Engineer: The target is thioredoxin from Agaricineae: MPINTINSSEEFKRIINSGKPVVIDFFAAWCNNCRITYPFFEEFSKDAPGVDFWKLDIDDHPDVSKEIDIKSLPTFIFFRSGAKVGEVLGADPAGLHGLIQTAKKATA

The starting minibinder is: NEEKEEKKEELKEQLELLDKMIEFLEKMKEKVKKKKDDDSEEEIKAIQAIIDGLEAQKEEVEELLNQ

Predicted structure:
Amino acid sequence: MPINTINSSEEFKRIINSGKPVVIDFFAAWCNNCRITYPFFEEFSKDAPGVDFWKLDIDDHPDVSKEIDIKSLPTFIFFRSGAKVGEVLGADPAGLHGLIQTAKKATA
Amino acid sequence: NEEKEEKKEELKEQLELLDKMIEFLEKMKEKVKKKKDDDSEEEIKAIQAIIDGLEAQKEEVEELLNQ
Repeated sequence: MPINTINSSEEFKRIINSGKPVVIDFFAAWCNNCRITYPFFEEFSKDAPGVDFWKLDIDDHPDVSKEIDIKSLPTFIFFRSGAKVGEVLGADPAGLHGLIQTAKKATA
Repeated sequence: NEEKEEKKEELKEQLELLDKMIEFLEKMKEKVKKKKDDDSEEEIKAIQAIIDGLEAQKEEVEELLNQ
């Protein structure tokens, strides 16, 4: 099942404050490393029931990108209760796996 | 003891996962080579850089298993 795209700054705020662990893929369409890394994000998400997975195109939402201070792509951030708990910068499939496993453990 | 055996099994699982990631990326690289367009060379280099990073992580795991 494909991962849903965040469509507004308001939706972003609602998602990270939902009370569930959330991992968000911050990407851009021109980003080769984002495209290469995405299959890993999608595959690893299948092993983490209870975690919400979303993606956000930073070119569509520059206010969110500025607020979060995105400096490299892709960036994956684990949010809980509106706060950043952890992140993975760049194309790092092994790090991404670890981040998602950490989020999975937070659902207990 | 059981804790040391569990740690070694975790490292072996990490090694297996790293191998699967590399295999997937090698296949992705081969598909990109067959496209023969201008963007293929940059994409191949990006894929190879990720493979190289995973190979380095794999070496670290292998060293831990040999302790």

Analyst: Every structure and binding effect discussed here is computed, not measured.

Engineer: How does M28L, in the binder's first helix, change affinity for the target?

Analyst: It is predicted to lower it sharply. M28 rests against the target's I36, but with leucine the model cannot place the binder reliably. A shorter, branched side chain may fit poorly here. The starting sequence remains our template.

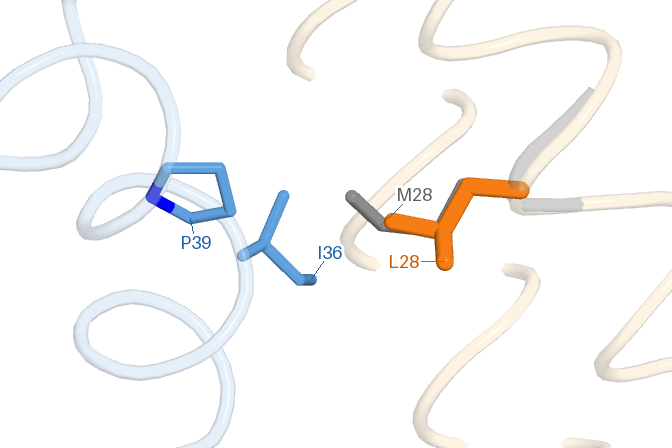
M28L overlaid on the earlier pose near the target's I36 and P39, with the old side chain gray, the new one orange and target residues blue. Dashes in these pictures mark polar contacts in a single prediction; some don't hold up in repeat predictions, and the text doesn't count them.

Engineer: In what direction, if any, would E16R move binding?

Analyst: Upward, by prediction. Neither side chain at this first-helix position keeps contact with the target, but the binder's E43 gains a salt bridge to the target's R35. Any benefit seems indirect. This becomes the template.

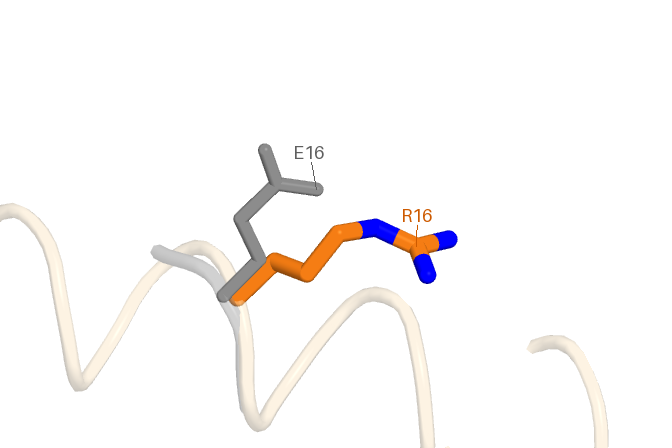
E16R, with no target residue close enough to draw.

Engineer: Evaluate M28R+I50V: better binder, worse, or equivalent?

Analyst: A better predicted binder, and the new template. R28 trades methionine's contact with the target's I36 for a light brush with its R35 and P39. In the second helix, the smaller V50 keeps the target's I36 and P93 but gives up A91. The binder's E43 also loses its salt bridge. These contacts don't explain the gain, and neither change can take sole credit.

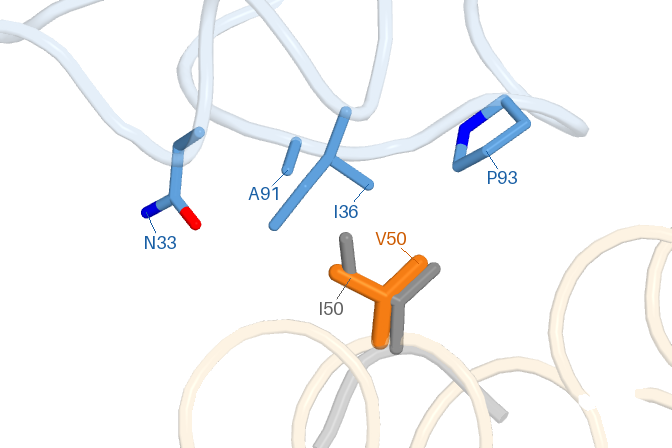
I50V with the target's N33, I36, A91 and P93.

Engineer: If we swap in L18I+M21F, does the binder hold on any differently?

Analyst: Yes, it is predicted to lose much of its hold, with no dependable placement. In the template's first helix, L18 grazes the target's A94, while M21 nestles against its F40, F44, P93 and A94. Isoleucine's branching near the backbone may disturb the helix, but the pair leaves the cause open.

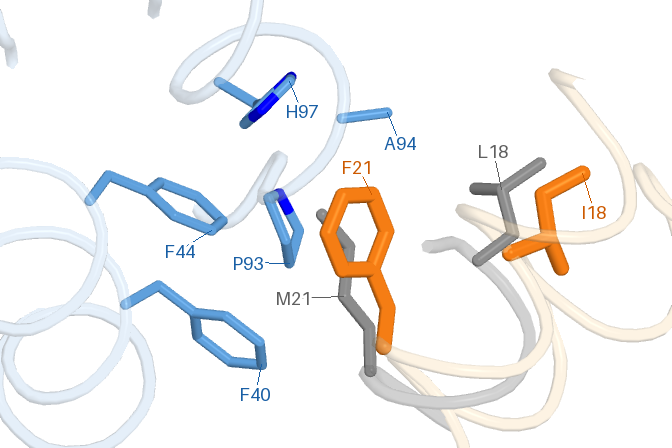
L18I+M21F with the target's F40, F44, P93, A94 and H97.

Engineer: What's the verdict on F24Y+L54M?

Analyst: Neutral in the predictions, so the template stays. Y24 lies against the target's P39 and F40 just as phenylalanine does, suggesting the ring matters more than the hydroxyl. In the second helix, M54 settles on the target's P93, where leucine only skims P93 and A94.

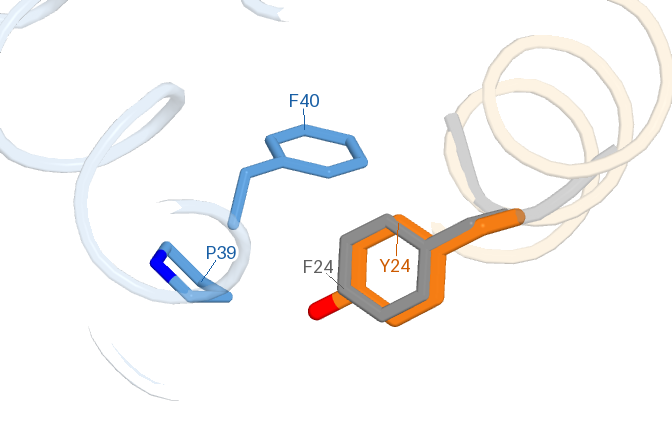
F24Y with the target's P39 and F40.

Engineer: How does E43F+A46D, in the second helix, change affinity?

Analyst: It is expected to raise it. E43 only grazes the target's N32, whereas F43 spreads over its N32, R35 and I36. A46 lightly touches the target's N32, N33 and I36; D46 sits against N32 and hydrogen-bonds to it. The binder's R28 also gains a hydrogen bond to the target's I36 backbone. A broad ring and a polar partner plausibly suit this mixed surface. Both changes enter the template.

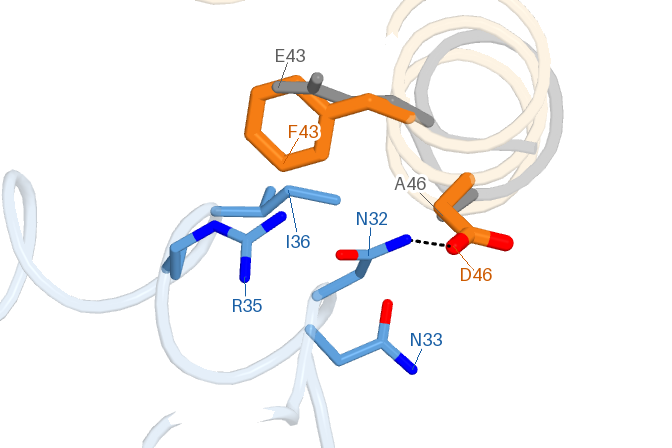
E43F+A46D with the target's N32, N33, R35 and I36.

Engineer: Which way, if any, would M21A+F24W move binding?

Analyst: Downward, in the model. A21 keeps only the target's F40, losing F44, P93 and A94. W24 retains the target's F40 but exchanges its P39 for its E43. The binder's L17 picks up the target's F44 and A94, and L54 picks up P93, apparently without making up the loss. Alanine may underfill this hydrophobic patch, though tryptophan could share the blame.

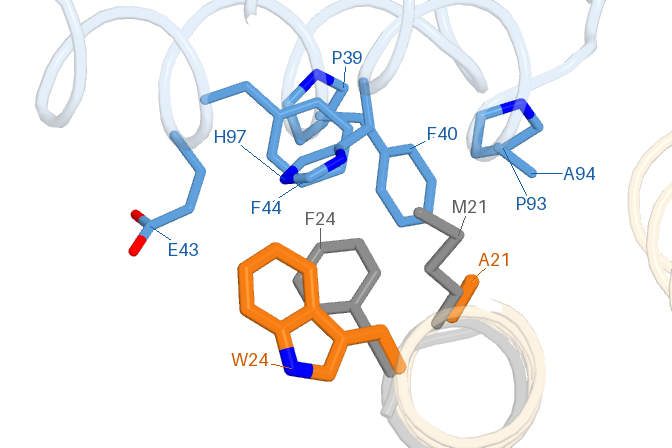
M21A+F24W with the target's P39, F40, E43, F44, P93, A94 and H97.

Engineer: Is M21N+Q57W better, worse, or equivalent?

Analyst: A far worse predicted binder, with no trustworthy bound arrangement. Polar asparagine replaces methionine at the hydrophobic patch, and tryptophan replaces the second-helix glutamine that hydrogen-bonds to the target's D92. Either could be costly.

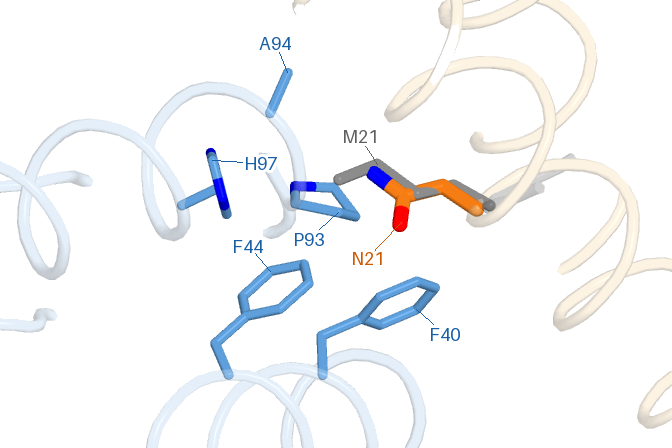
M21N with the target's F40, F44, P93, A94 and H97.

Engineer: With K4R, does the binder hold on differently?

Analyst: Not really, by prediction. Both side chains are positive, and neither engages the target from this spot early in the first helix.

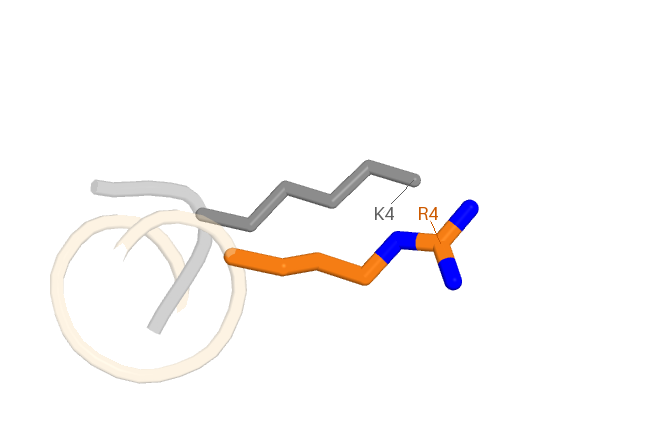
K4R, with no target residue within drawing range.

Engineer: What's the verdict on K45A?

Analyst: Neutral, with computed binding about the same. Neither lysine nor alanine at this second-helix position has a lasting target contact, so the charge appears dispensable.

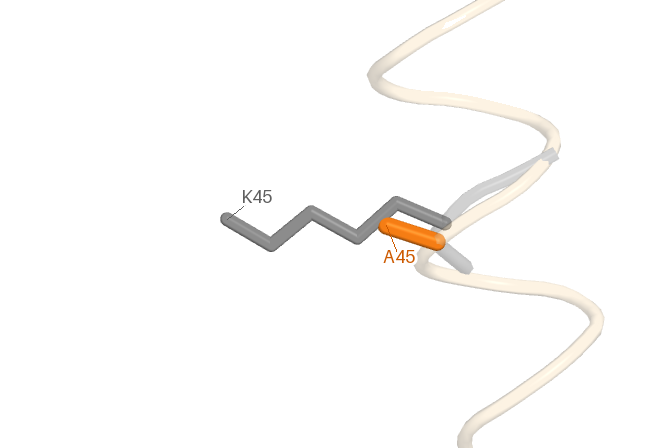
K45A, with no target residue near enough to show.

Engineer: How does E42S change affinity?

Analyst: It is predicted to leave it about unchanged. Serine, like glutamate, just brushes the target's N32 from the second helix. The binder's Q57 loses its hydrogen bond to the target's D92, which suggests that bond isn't essential.

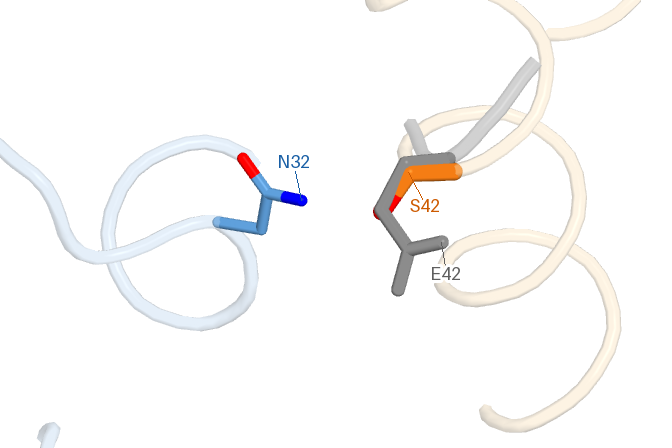
E42S with the target's N32.

Engineer: In what direction would E2T move binding?

Analyst: It stays put in the model. At the start of the first helix, neither glutamate nor threonine has a steady partner on the target.

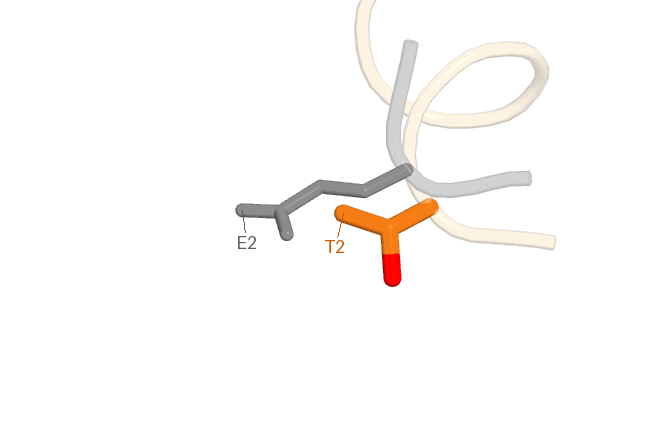
E2T, with no target residue close enough to draw.

Engineer: Evaluate K20G+A49G.

Analyst: Equivalent, by prediction. These positions, one in each helix, make no sustained target contact before or after. Glycine tends to destabilize helices, but no binding penalty shows here. We keep the template.

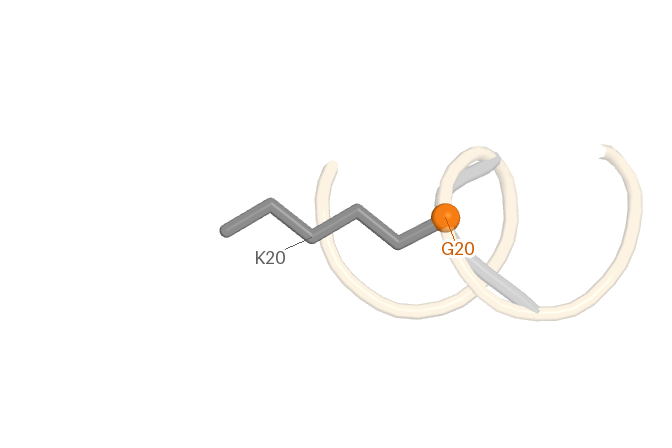
K20G, with no target residue within drawing range.

Engineer: If we swap in M21H+L25M, does the hold change?

Analyst: Yes, the predicted hold is much weaker, and the binder's placement becomes uncertain. In the template, M21 and its first-helix neighbor L25 both lean on the target's F40. Histidine may be too polar there, and methionine may lack leucine's fit; their effects can't be separated.

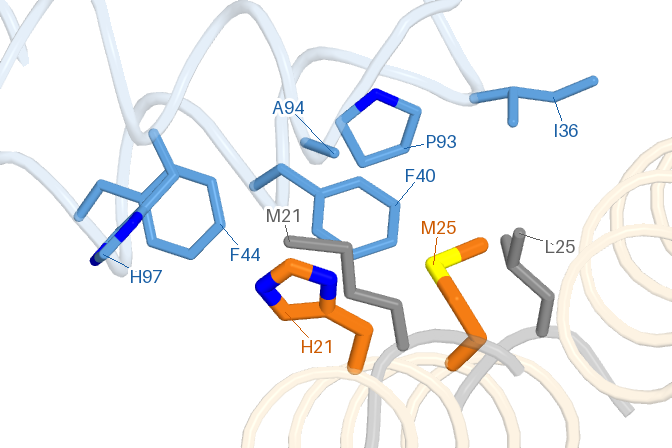
M21H+L25M with the target's I36, F40, F44, P93, A94 and H97.

Engineer: What's the verdict on L25R+E42L?

Analyst: Strongly unfavorable for predicted binding, with no convincing docked structure. Arginine puts a charge where leucine meets the target's F40. That is the likelier culprit, since the binder's E42 only skims the target's N32 and tolerates serine, but leucine there isn't tested alone.

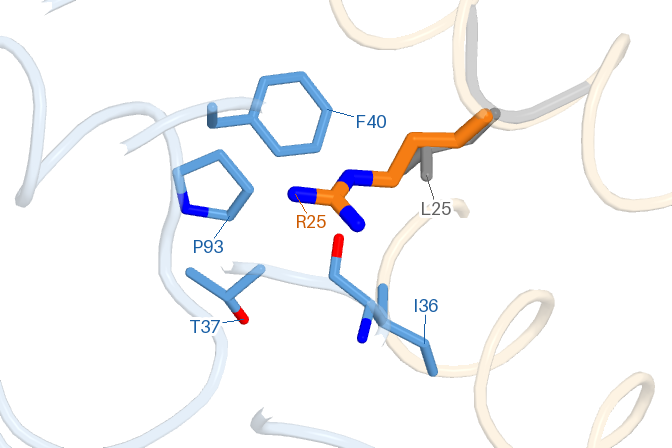
L25R overlaid on the earlier pose, with the target's I36, T37, F40 and P93.

Engineer: How does L25F+Q57M change affinity?

Analyst: It is expected to lower it greatly; the model finds no reliable way to seat the binder. Phenylalanine may crowd the target's F40, and methionine cannot replace Q57's hydrogen bond to the target's D92. Because E42S sheds that bond harmlessly, I suspect position 25 more.

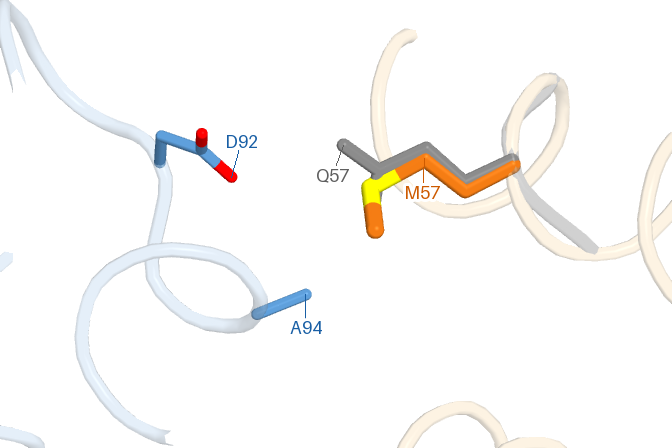
Q57M overlaid on the earlier pose, with the target's D92 and A94.

Engineer: Which way would K33E+F43E move binding?

Analyst: Downward, according to the prediction. First-helix position 33 has no steady target contact either way. Restoring glutamate at 43 gives up the ring's coverage of the target's N32, R35 and I36, leaving a faint touch on N32. This points to F43 being useful, though the charge reversal at 33 could contribute.

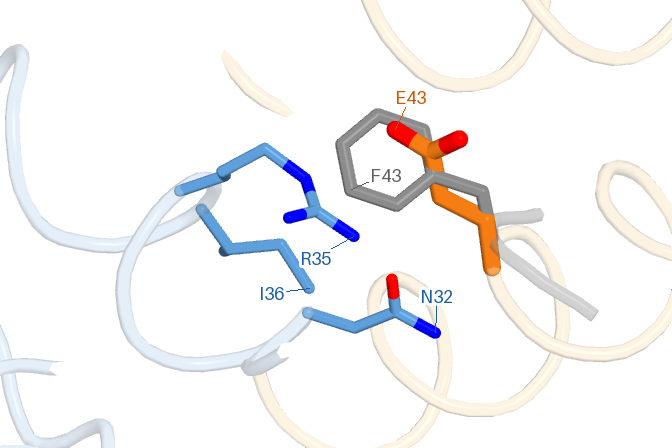
F43E with the target's N32, R35 and I36.

Engineer: Is M21F+A49G better, worse, or equivalent?

Analyst: Equivalent in predicted binding. F21 keeps methionine's contacts with the target's F40, F44, P93 and A94 and adds H97, while the binder's L54 settles against the target's P93. Position 49 stays out of contact. Phenylalanine evidently can fit, which casts suspicion on L18I in the earlier pairing. The template stays.

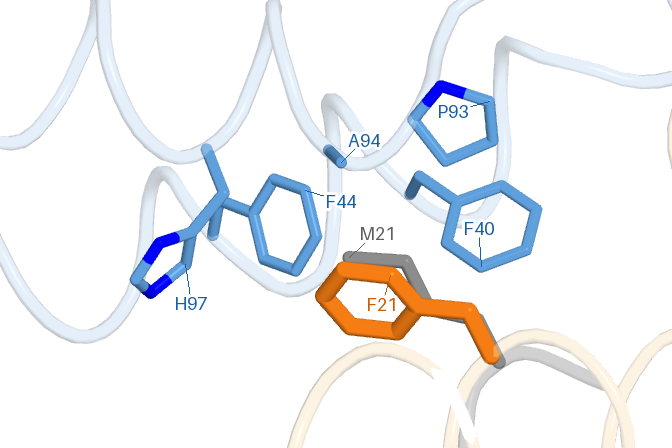
M21F with the target's F40, F44, P93, A94 and H97.

Engineer: Which design is best overall?

Analyst: The one carrying E16R+M28R+E43F+A46D+I50V, predicted to bind far better than the start, with a confidently modelled interface: NEEKEEKKEELKEQLRLLDKMIEFLEKRKEKVKKKKDDDSEEFIKDIQAVIDGLEAQKEEVEELLNQ

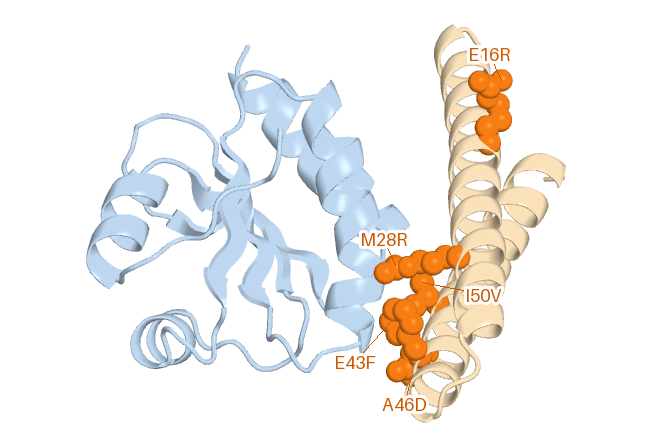
The final complex, with the target pale blue, the binder pale orange and side chains that differ from the start as orange spheres.

Engineer: So what does this target want from a binder?

Analyst: The predictions favor a hydrophobic center with polar contacts around it. On the binder's first helix, that means methionine or phenylalanine at 21 against the target's F40, F44, P93 and A94, phenylalanine or tyrosine at 24 over its P39 and F40, and leucine at 25 against F40. The binder's L17 meets the target's H97, and its long R28 hydrogen-bonds to the backbone of the target's R35 and I36. Arginine at 16 is also favored, without direct contact.

On the second helix, they favor F43 across the target's N32, R35 and I36, with D46 hydrogen-bonding to N32. The binder's aliphatic I47 and V50 cover the target's I36, with V50 also reaching P93. The bond from the binder's Q57 to the target's D92 appears less critical.

They argue against leucine at 28, at least in the starting design. From paired changes only, they also disfavor small or polar residues at 21, replacing L25, isoleucine at 18 and returning to glutamate at 43.